The starting design is a 114-residue nanobody set against acylphosphatase from a Gammaproteobacteria bacterium. Its framework and CDR loops cover one target helix and the loop that follows.

Target: MTDAKKTARFIIHGRVQGVFFRDTARQVARRLNIKGSAINLLDGTVEIVAEGTPEAVKKFQSWLMIGPDMATVEKVEVVGIEYHLEFKDFKIG

Starting design: QVQLVETGGGLVQPGGSLRLSCTASGFTFNIIFMTWYRQAPGKQRELVAVIKTDDGRTNYTDSVRGRFTISRDNTKNMVYLQMNSLKPEDTAVYYCNVDISDSWGQGTQVTVSS

Structure prediction before any mutation:
């Protein structure tokens, strides 16, 4: 029996830094058994890498489209899926 | 245990409109998001629109932004998708879901064709 895994990368645009986006994303990711990262980028966006089942990644994307209460998410850009070293946890940076 | 019922699909010409409805039931705690997805033949199910149930914030995938509007009946667990300016590429089975459900309804077919 084979577990299906998917890795997706998102760039989150809007008022998304300094609003607990990364910490809240980690909490949601852990509930969904999503591994990966949430990183503030210098251009004011947040980069999200999410590895999990296709269904979990879809639910995570739904959350990313809105974000935490203090955030205003204008756009979630879906960028290519890359094959990287397997993640052990969901980290923030 | 969560039940999802989608209605309102149909056959429509390009440029036409449809309004989809979704009822979610079978849960005992607050849902936070209600989301429309769609699945075209031979493709994976994709996110279309999301609404946060308590404050009404919405967002859309780029392919439907400006054409589709998600809304919610604030007295019920019902969500709607108003689809305007429909294109053949919008042809798909449309599904709703909520943040707490791992199951899916039967969906409702939307066909945009001459």
């Amino acid at each position: 029996m084979t577990d299906a895994k998917k890795t997706a990368r998102f760039i989150i645009h809007g008022r998304v830094q300094g609003v607990f986006f990364r910490d809240t994303a980690r909490q949601v990711a852990r509930r969904l058994n999503i591994k990966g990262s949430a990183i503030n980028l210098l251009d004011g966006t947040v980069e999200i890498v999410a590895e999990g089942t296709p269904e979990a990644v879809k639910k995570f994307q739904s959350w990313l489209m809105i974000g935490p209460d203090m955030a205003t998410v204008e756009k979630v850009e879906v960028v290519g899926i890359e094959y990287h070293l397997e993640f052990k946890d969901f980290k923030i940076g | 245990q969560v039940q999802l019922v989608e209605t309102g699909g149909g056959l429509v010409q390009p440029g036409g409109s449809l309004r989809l409805s979704c009822t979610a039931s079978g849960f005992t705690f607050n849902i936070i998001f209600m989301t429309w997805y769609r699945q075209a033949p031979g493709k994976q199910r994709e996110l279309v629109a999301v609404i946060k149930t308590d404050d009404g914030r919405t967002n859309y995938t780029d392919s439907v932004r400006g054409r589709f509007t998600i809304s919610r009946d604030n007295t019920k667990n019902m969500v709607y998708l108003q689809m305007n300016s429909l294109k053949p590429e919008d042809t798909a089975v449309y599904y709703c879901n909520v943040d707490i459900s791992d199951s899916w309804g039967q969906g409702t077919q939307v066909t945009v064709s001459s």

Residues are numbered sequentially along each chain and belong to the binder unless marked "target". F33, L47 and V50 cover a hydrophobic patch formed by target W63, M65 and I66. R57 and N59 hydrogen-bond to the target backbone, and salt bridges reach target K59, D69 and K75. All structures here are computed, and every statement about binding is a prediction from a modeled interface, not a measurement.

## Variant 1

Problem: I32, in CDR1, has no steady target contact. What does I32G do?

Solution: Predicted affinity is higher, and this variant becomes the reference, the design that later variants build on and are compared with. G32 makes no steady contact either, but N30 now hydrogen-bonds to target R31 and I31 meets target V28, although salt bridges elsewhere are lost. Glycine may let the loop settle closer.

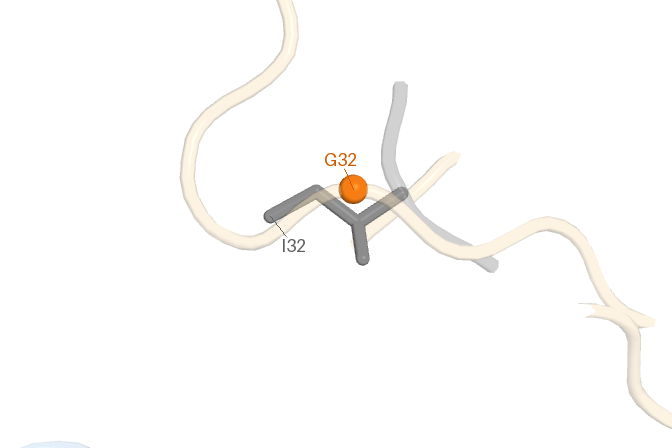
I32G, with no target residue near enough to draw; close-ups show old side chains in gray, new ones in orange and target residues in blue. The close-ups each come from a single predicted structure, whose polar contacts are dashed; the text follows the consensus of the predictions, so the two can differ.

## Variant 2

Problem: N30 hydrogen-bonds to target R31, N59 bonds to the backbone of target M65 and V73, and I100 touches target L32. How does N30L+N59S+I100L fare?

Solution: Predicted affinity is far lower. L100 adds contact with target K59, but positions 30 and 59 lose their hydrogen bonds. Those losses are a plausible cause, though no substitution is isolated.

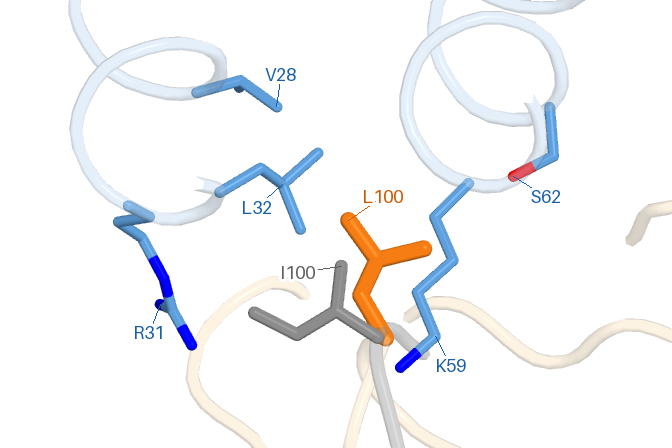
I100L among target V28, R31, L32, K59 and S62.

## Variant 3

Problem: I100, in CDR3, rests against target L32. What follows from I100N?

Solution: Much lower affinity is predicted, and the binder cannot be placed reliably. A polar amide probably suits this hydrophobic contact poorly.

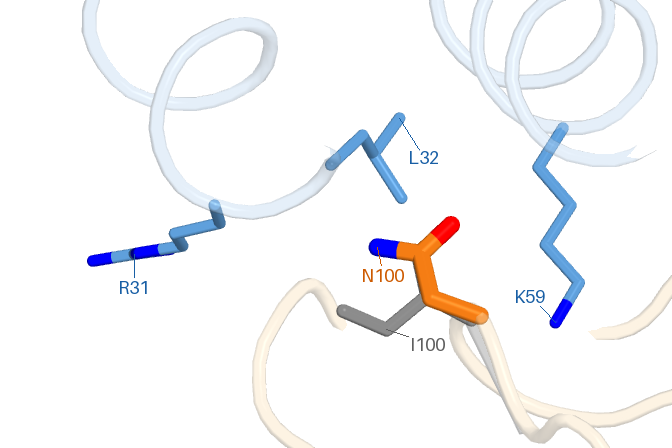
I100N beside target R31, L32 and K59.

## Variant 4

Problem: The backbone of S101, in CDR3, hydrogen-bonds to target K59. What is the effect of S101N?

Solution: Predicted affinity is essentially unchanged, so S101 stays. N101 keeps the bond, presumably because it needs no particular side chain.

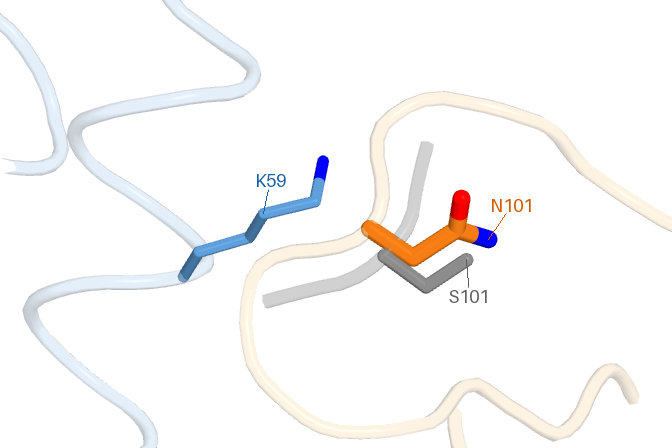
S101N beside target K59.

## Variant 5

Problem: K52, in CDR2, lies against target I66 and forms a salt bridge with target D69. What does K52A do?

Solution: It gives higher predicted affinity and becomes the reference. A52 only grazes target I66, but D55 no longer sits close to the like-charged target D69. Y37 and R45 gain contacts with target K58, and D102 regains its salt bridge to target K59. Removing bulk may let the whole binder seat better.

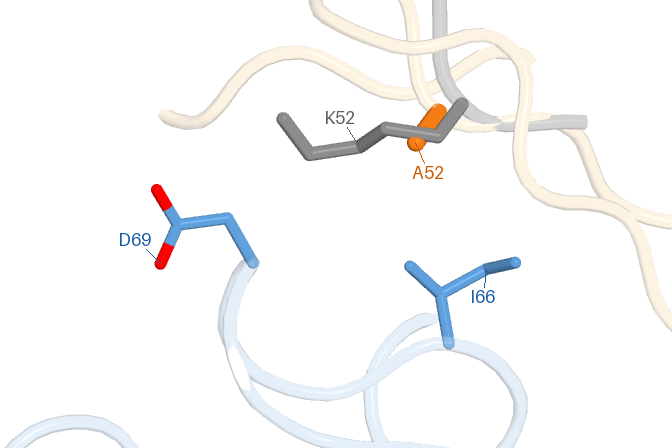
K52A beside target I66 and D69.

## Variant 6

Problem: N30, in CDR1, touches and hydrogen-bonds to target R31. How does N30S compare?

Solution: Predicted affinity holds about level, and the reference stands. Serine keeps the hydrogen bond, so either small polar residue seems to serve.

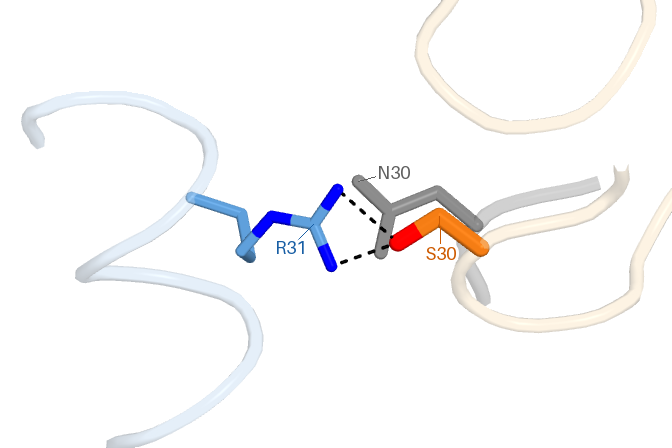
N30S beside target R31.

## Variant 7

Problem: I51, in CDR2, only brushes target I66. What happens with I51P?

Solution: Predicted affinity is much lower, with no dependable pose. Proline removes a backbone NH and restricts the chain, which may distort the strand carrying V50 and A52.

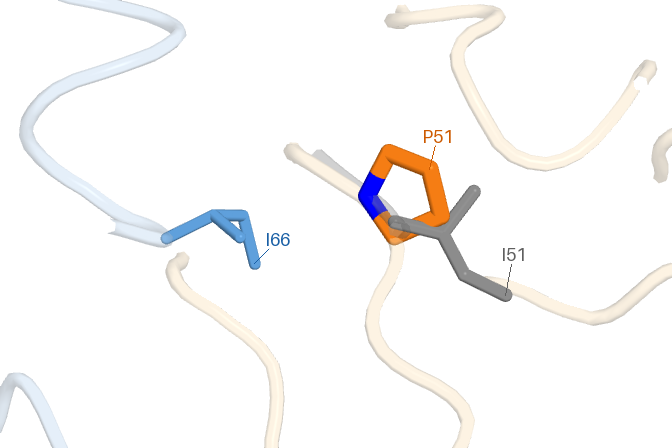
I51P near target I66, with the variant laid onto the earlier design's pose.

## Variant 8

Problem: R57, in CDR2, hydrogen-bonds to the backbone of target I66, G67 and P68 and lies against target D69. What does R57L do?

Solution: The result is far lower predicted affinity and an uncertain placement. Leucine's side chain cannot donate hydrogen bonds, so an anchor on the target loop is probably lost.

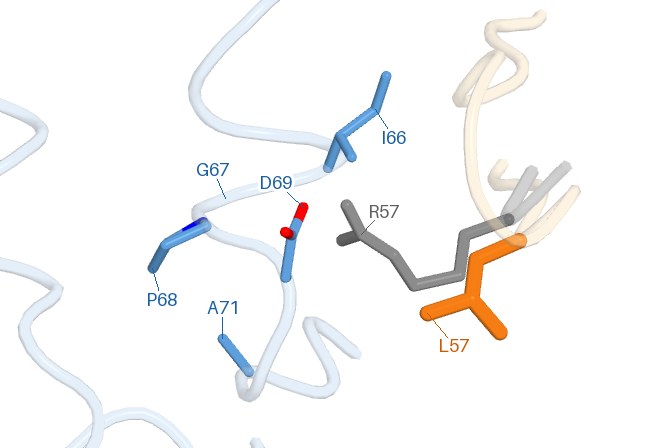
R57L beside target I66, G67, P68, D69 and A71.

## Variant 9

Problem: N30 bonds to target R31, T58 skims target I66, and D99 has no steady partner. How does N30D+T58S+D99N fare?

Solution: Predicted affinity is far lower. D30 loses target R31 despite their opposite charges, while S58 and N99 remain as peripheral as their predecessors. The lost bond may contribute, but the contacts do not clearly explain so large a drop.

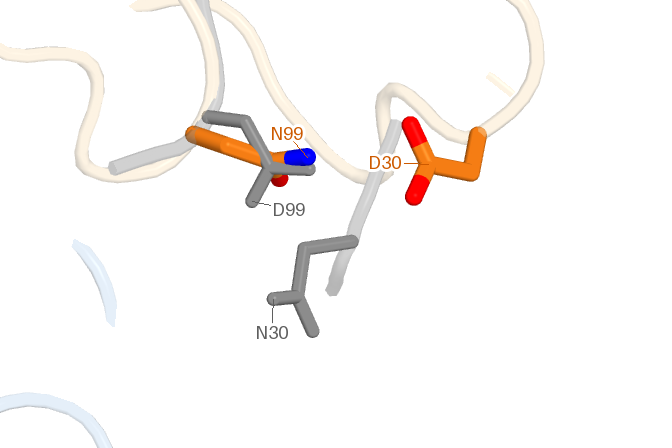
N30D and D99N, with the old binder laid onto the new pose and no target residue near enough to draw.

## Variant 10

Problem: N59, in CDR2, touches target M65 and bonds to the backbone of target M65 and V73. What follows from N59V?

Solution: Affinity is predicted to be much lower, and no reliable pose emerges. Valine lacks the amide that likely pairs with this exposed backbone.

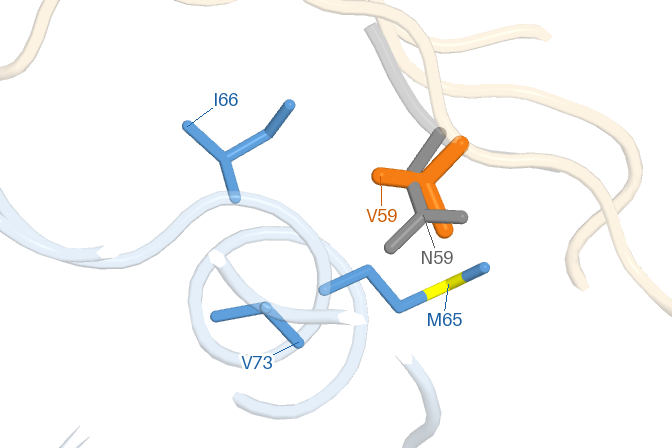
N59V beside target M65, I66 and V73.

## Variant 11

Problem: N30 bonds to target R31, I31 touches target V28, and D102 forms a salt bridge with target K59. What does N30S+I31L+D102S do?

Solution: Predicted affinity is higher, and all three substitutions enter the reference. S30 keeps the hydrogen bond, L31 reaches both target V28 and R31, and S102 gives up the salt bridge. F33 and A52 also settle against target I66. Improved packing may be the reason; N30S was neutral alone, and the other two cannot be separated.

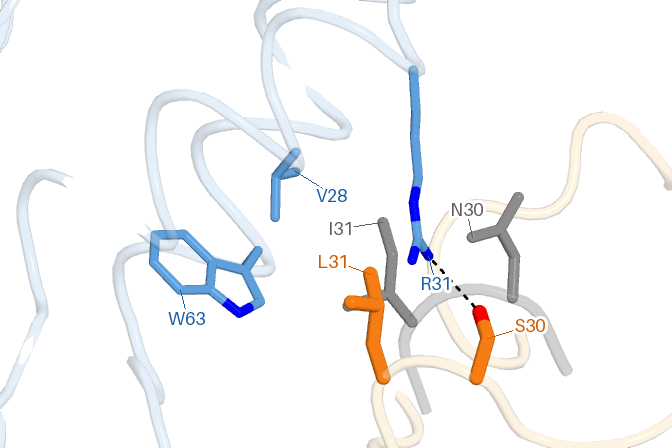
I31L and N30S beside target V28, R31 and W63.

## Variant 12

Problem: L31 rests on target V28 and R31, N59 bonds to the target backbone, and N97 has no steady contact. How does L31G+N59G+N97M compare?

Solution: Its predicted affinity is far lower. M97 reaches target K59, but the glycines surrender the packing and backbone bonds, and S30 loses target R31. Together these losses probably outweigh the gain.

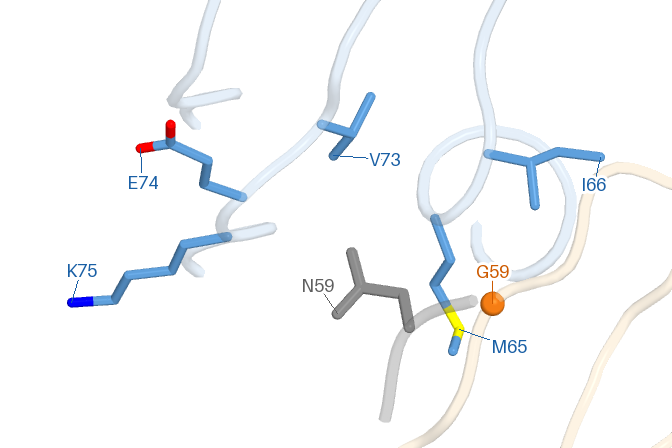
N59G beside target M65, I66, V73, E74 and K75.

## Variant 13

Problem: N59 still bonds to the backbone of target M65 and V73. What is the effect of N59I?

Solution: Predicted affinity is much lower, and the pose is unresolved. As with valine, a branched hydrocarbon apparently cannot stand in for those hydrogen bonds.

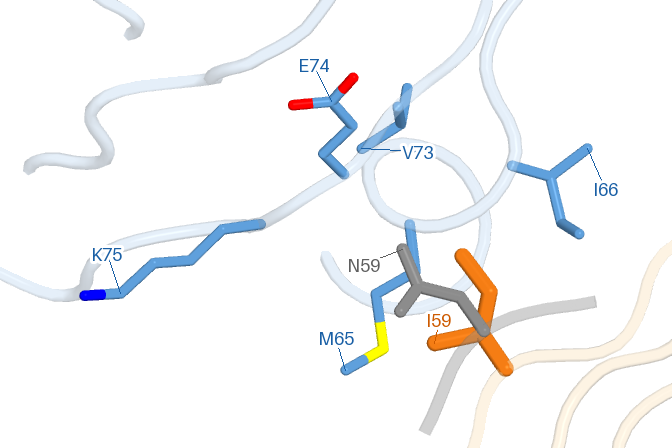
N59I beside target M65, I66, V73, E74 and K75.

## Variant 14

Problem: I100 now nestles against target R31, L32 and K59. What happens with I100E?

Solution: Far lower affinity is predicted. E100 retains only target L32 and forms no salt bridge with either basic neighbor. This suggests that target R31 and K59 offer this position their hydrocarbon stems rather than their charges.

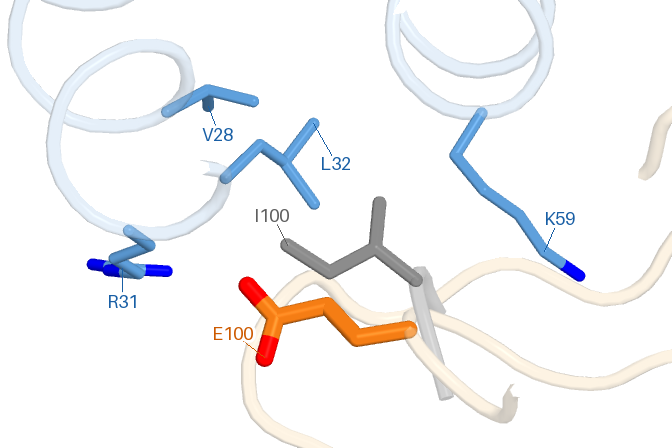
I100E among target V28, R31, L32 and K59.

## Variant 15

Problem: With I100 against the same target R31, L32 and K59, what does I100W do?

Solution: Predicted affinity is much lower. W100 touches target V28, L32, K59 and W63 and adds hydrogen bonds, but S30, L31 and F33 lose contacts with target R31, V28 and S62, respectively. The large ring seems to crowd out CDR1.

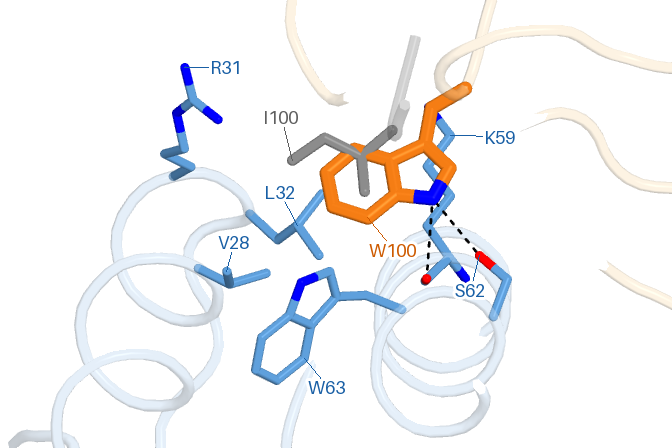
I100W among target V28, R31, L32, K59, S62 and W63.

## Variant 16

Problem: L31 touches target V28 and R31, A52 meets target I66, and D55 grazes target D69. How does L31F+A52Y+D55H fare?

Solution: The combination has far lower predicted affinity. F31 and H55 keep similar contacts, while Y52 trades target I66 for target D69 and a bond to the backbone of target G67. L47 and V50 lose some contact with the helix. Bulk at 52 may shift the binder, though its share is not isolated.

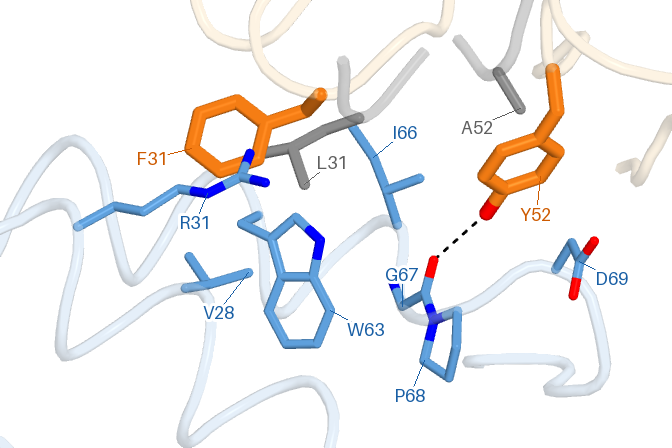
L31F and A52Y with target V28, R31, W63 and I66 through D69.

## Variant 17

Problem: A52 sits against target I66. What follows from A52L?

Solution: Predicted affinity is much lower, with no trustworthy placement. The space probably fits a methyl group but not a branched or aromatic side chain, whereas the original flexible lysine could bend toward target D69.

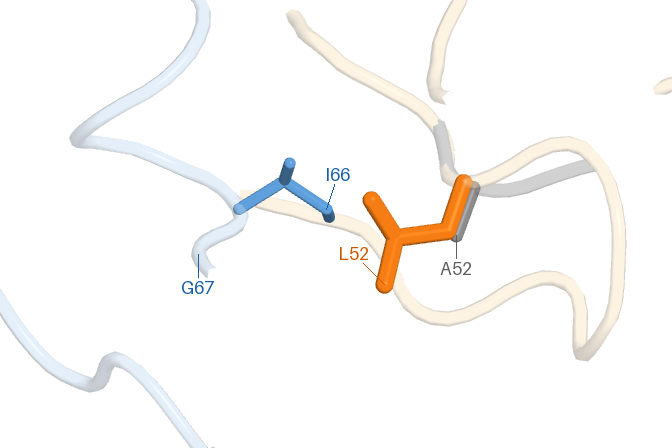
A52L near target I66 and G67, with the variant laid onto the earlier design's pose.

## What the target favors

The best design is variant 11, carrying N30S+I31L+I32G+K52A+D102S. Its predicted affinity is far higher than the starting design's, and its interface is modeled with confidence.

Final design: QVQLVETGGGLVQPGGSLRLSCTASGFTFSLGFMTWYRQAPGKQRELVAVIATDDGRTNYTDSVRGRFTISRDNTKNMVYLQMNSLKPEDTAVYYCNVDISSSWGQGTQVTVSS

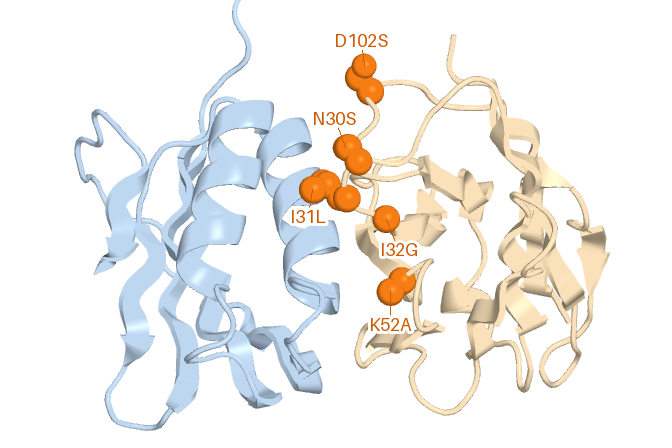
The final complex, with the target pale blue, the binder pale orange and side chains that differ from the start as orange spheres.

The predictions favor a hydrophobic center flanked by hydrogen bonds to the target backbone. F33, Y37, L47 and V50 cover the target helix from K58 to I66, although no variant tests them. Beside them, the models prefer arginine at 57 and asparagine at 59 as backbone anchors, and a small alanine at 52 against target I66.

Around target V28, R31 and L32, they favor a small neutral hydrogen-bonding residue at 30 and medium aliphatic side chains at 31 and 100, supported by glycine at 32. Position 101 accepts serine or asparagine, and the salt bridges from 52 and 102 appear dispensable.

The predictions argue against proline at 51, bulk at 52, hydrophobic replacements at 57 or 59, and polar, acidic or oversized residues at 100, even when the new side chain adds contacts of its own.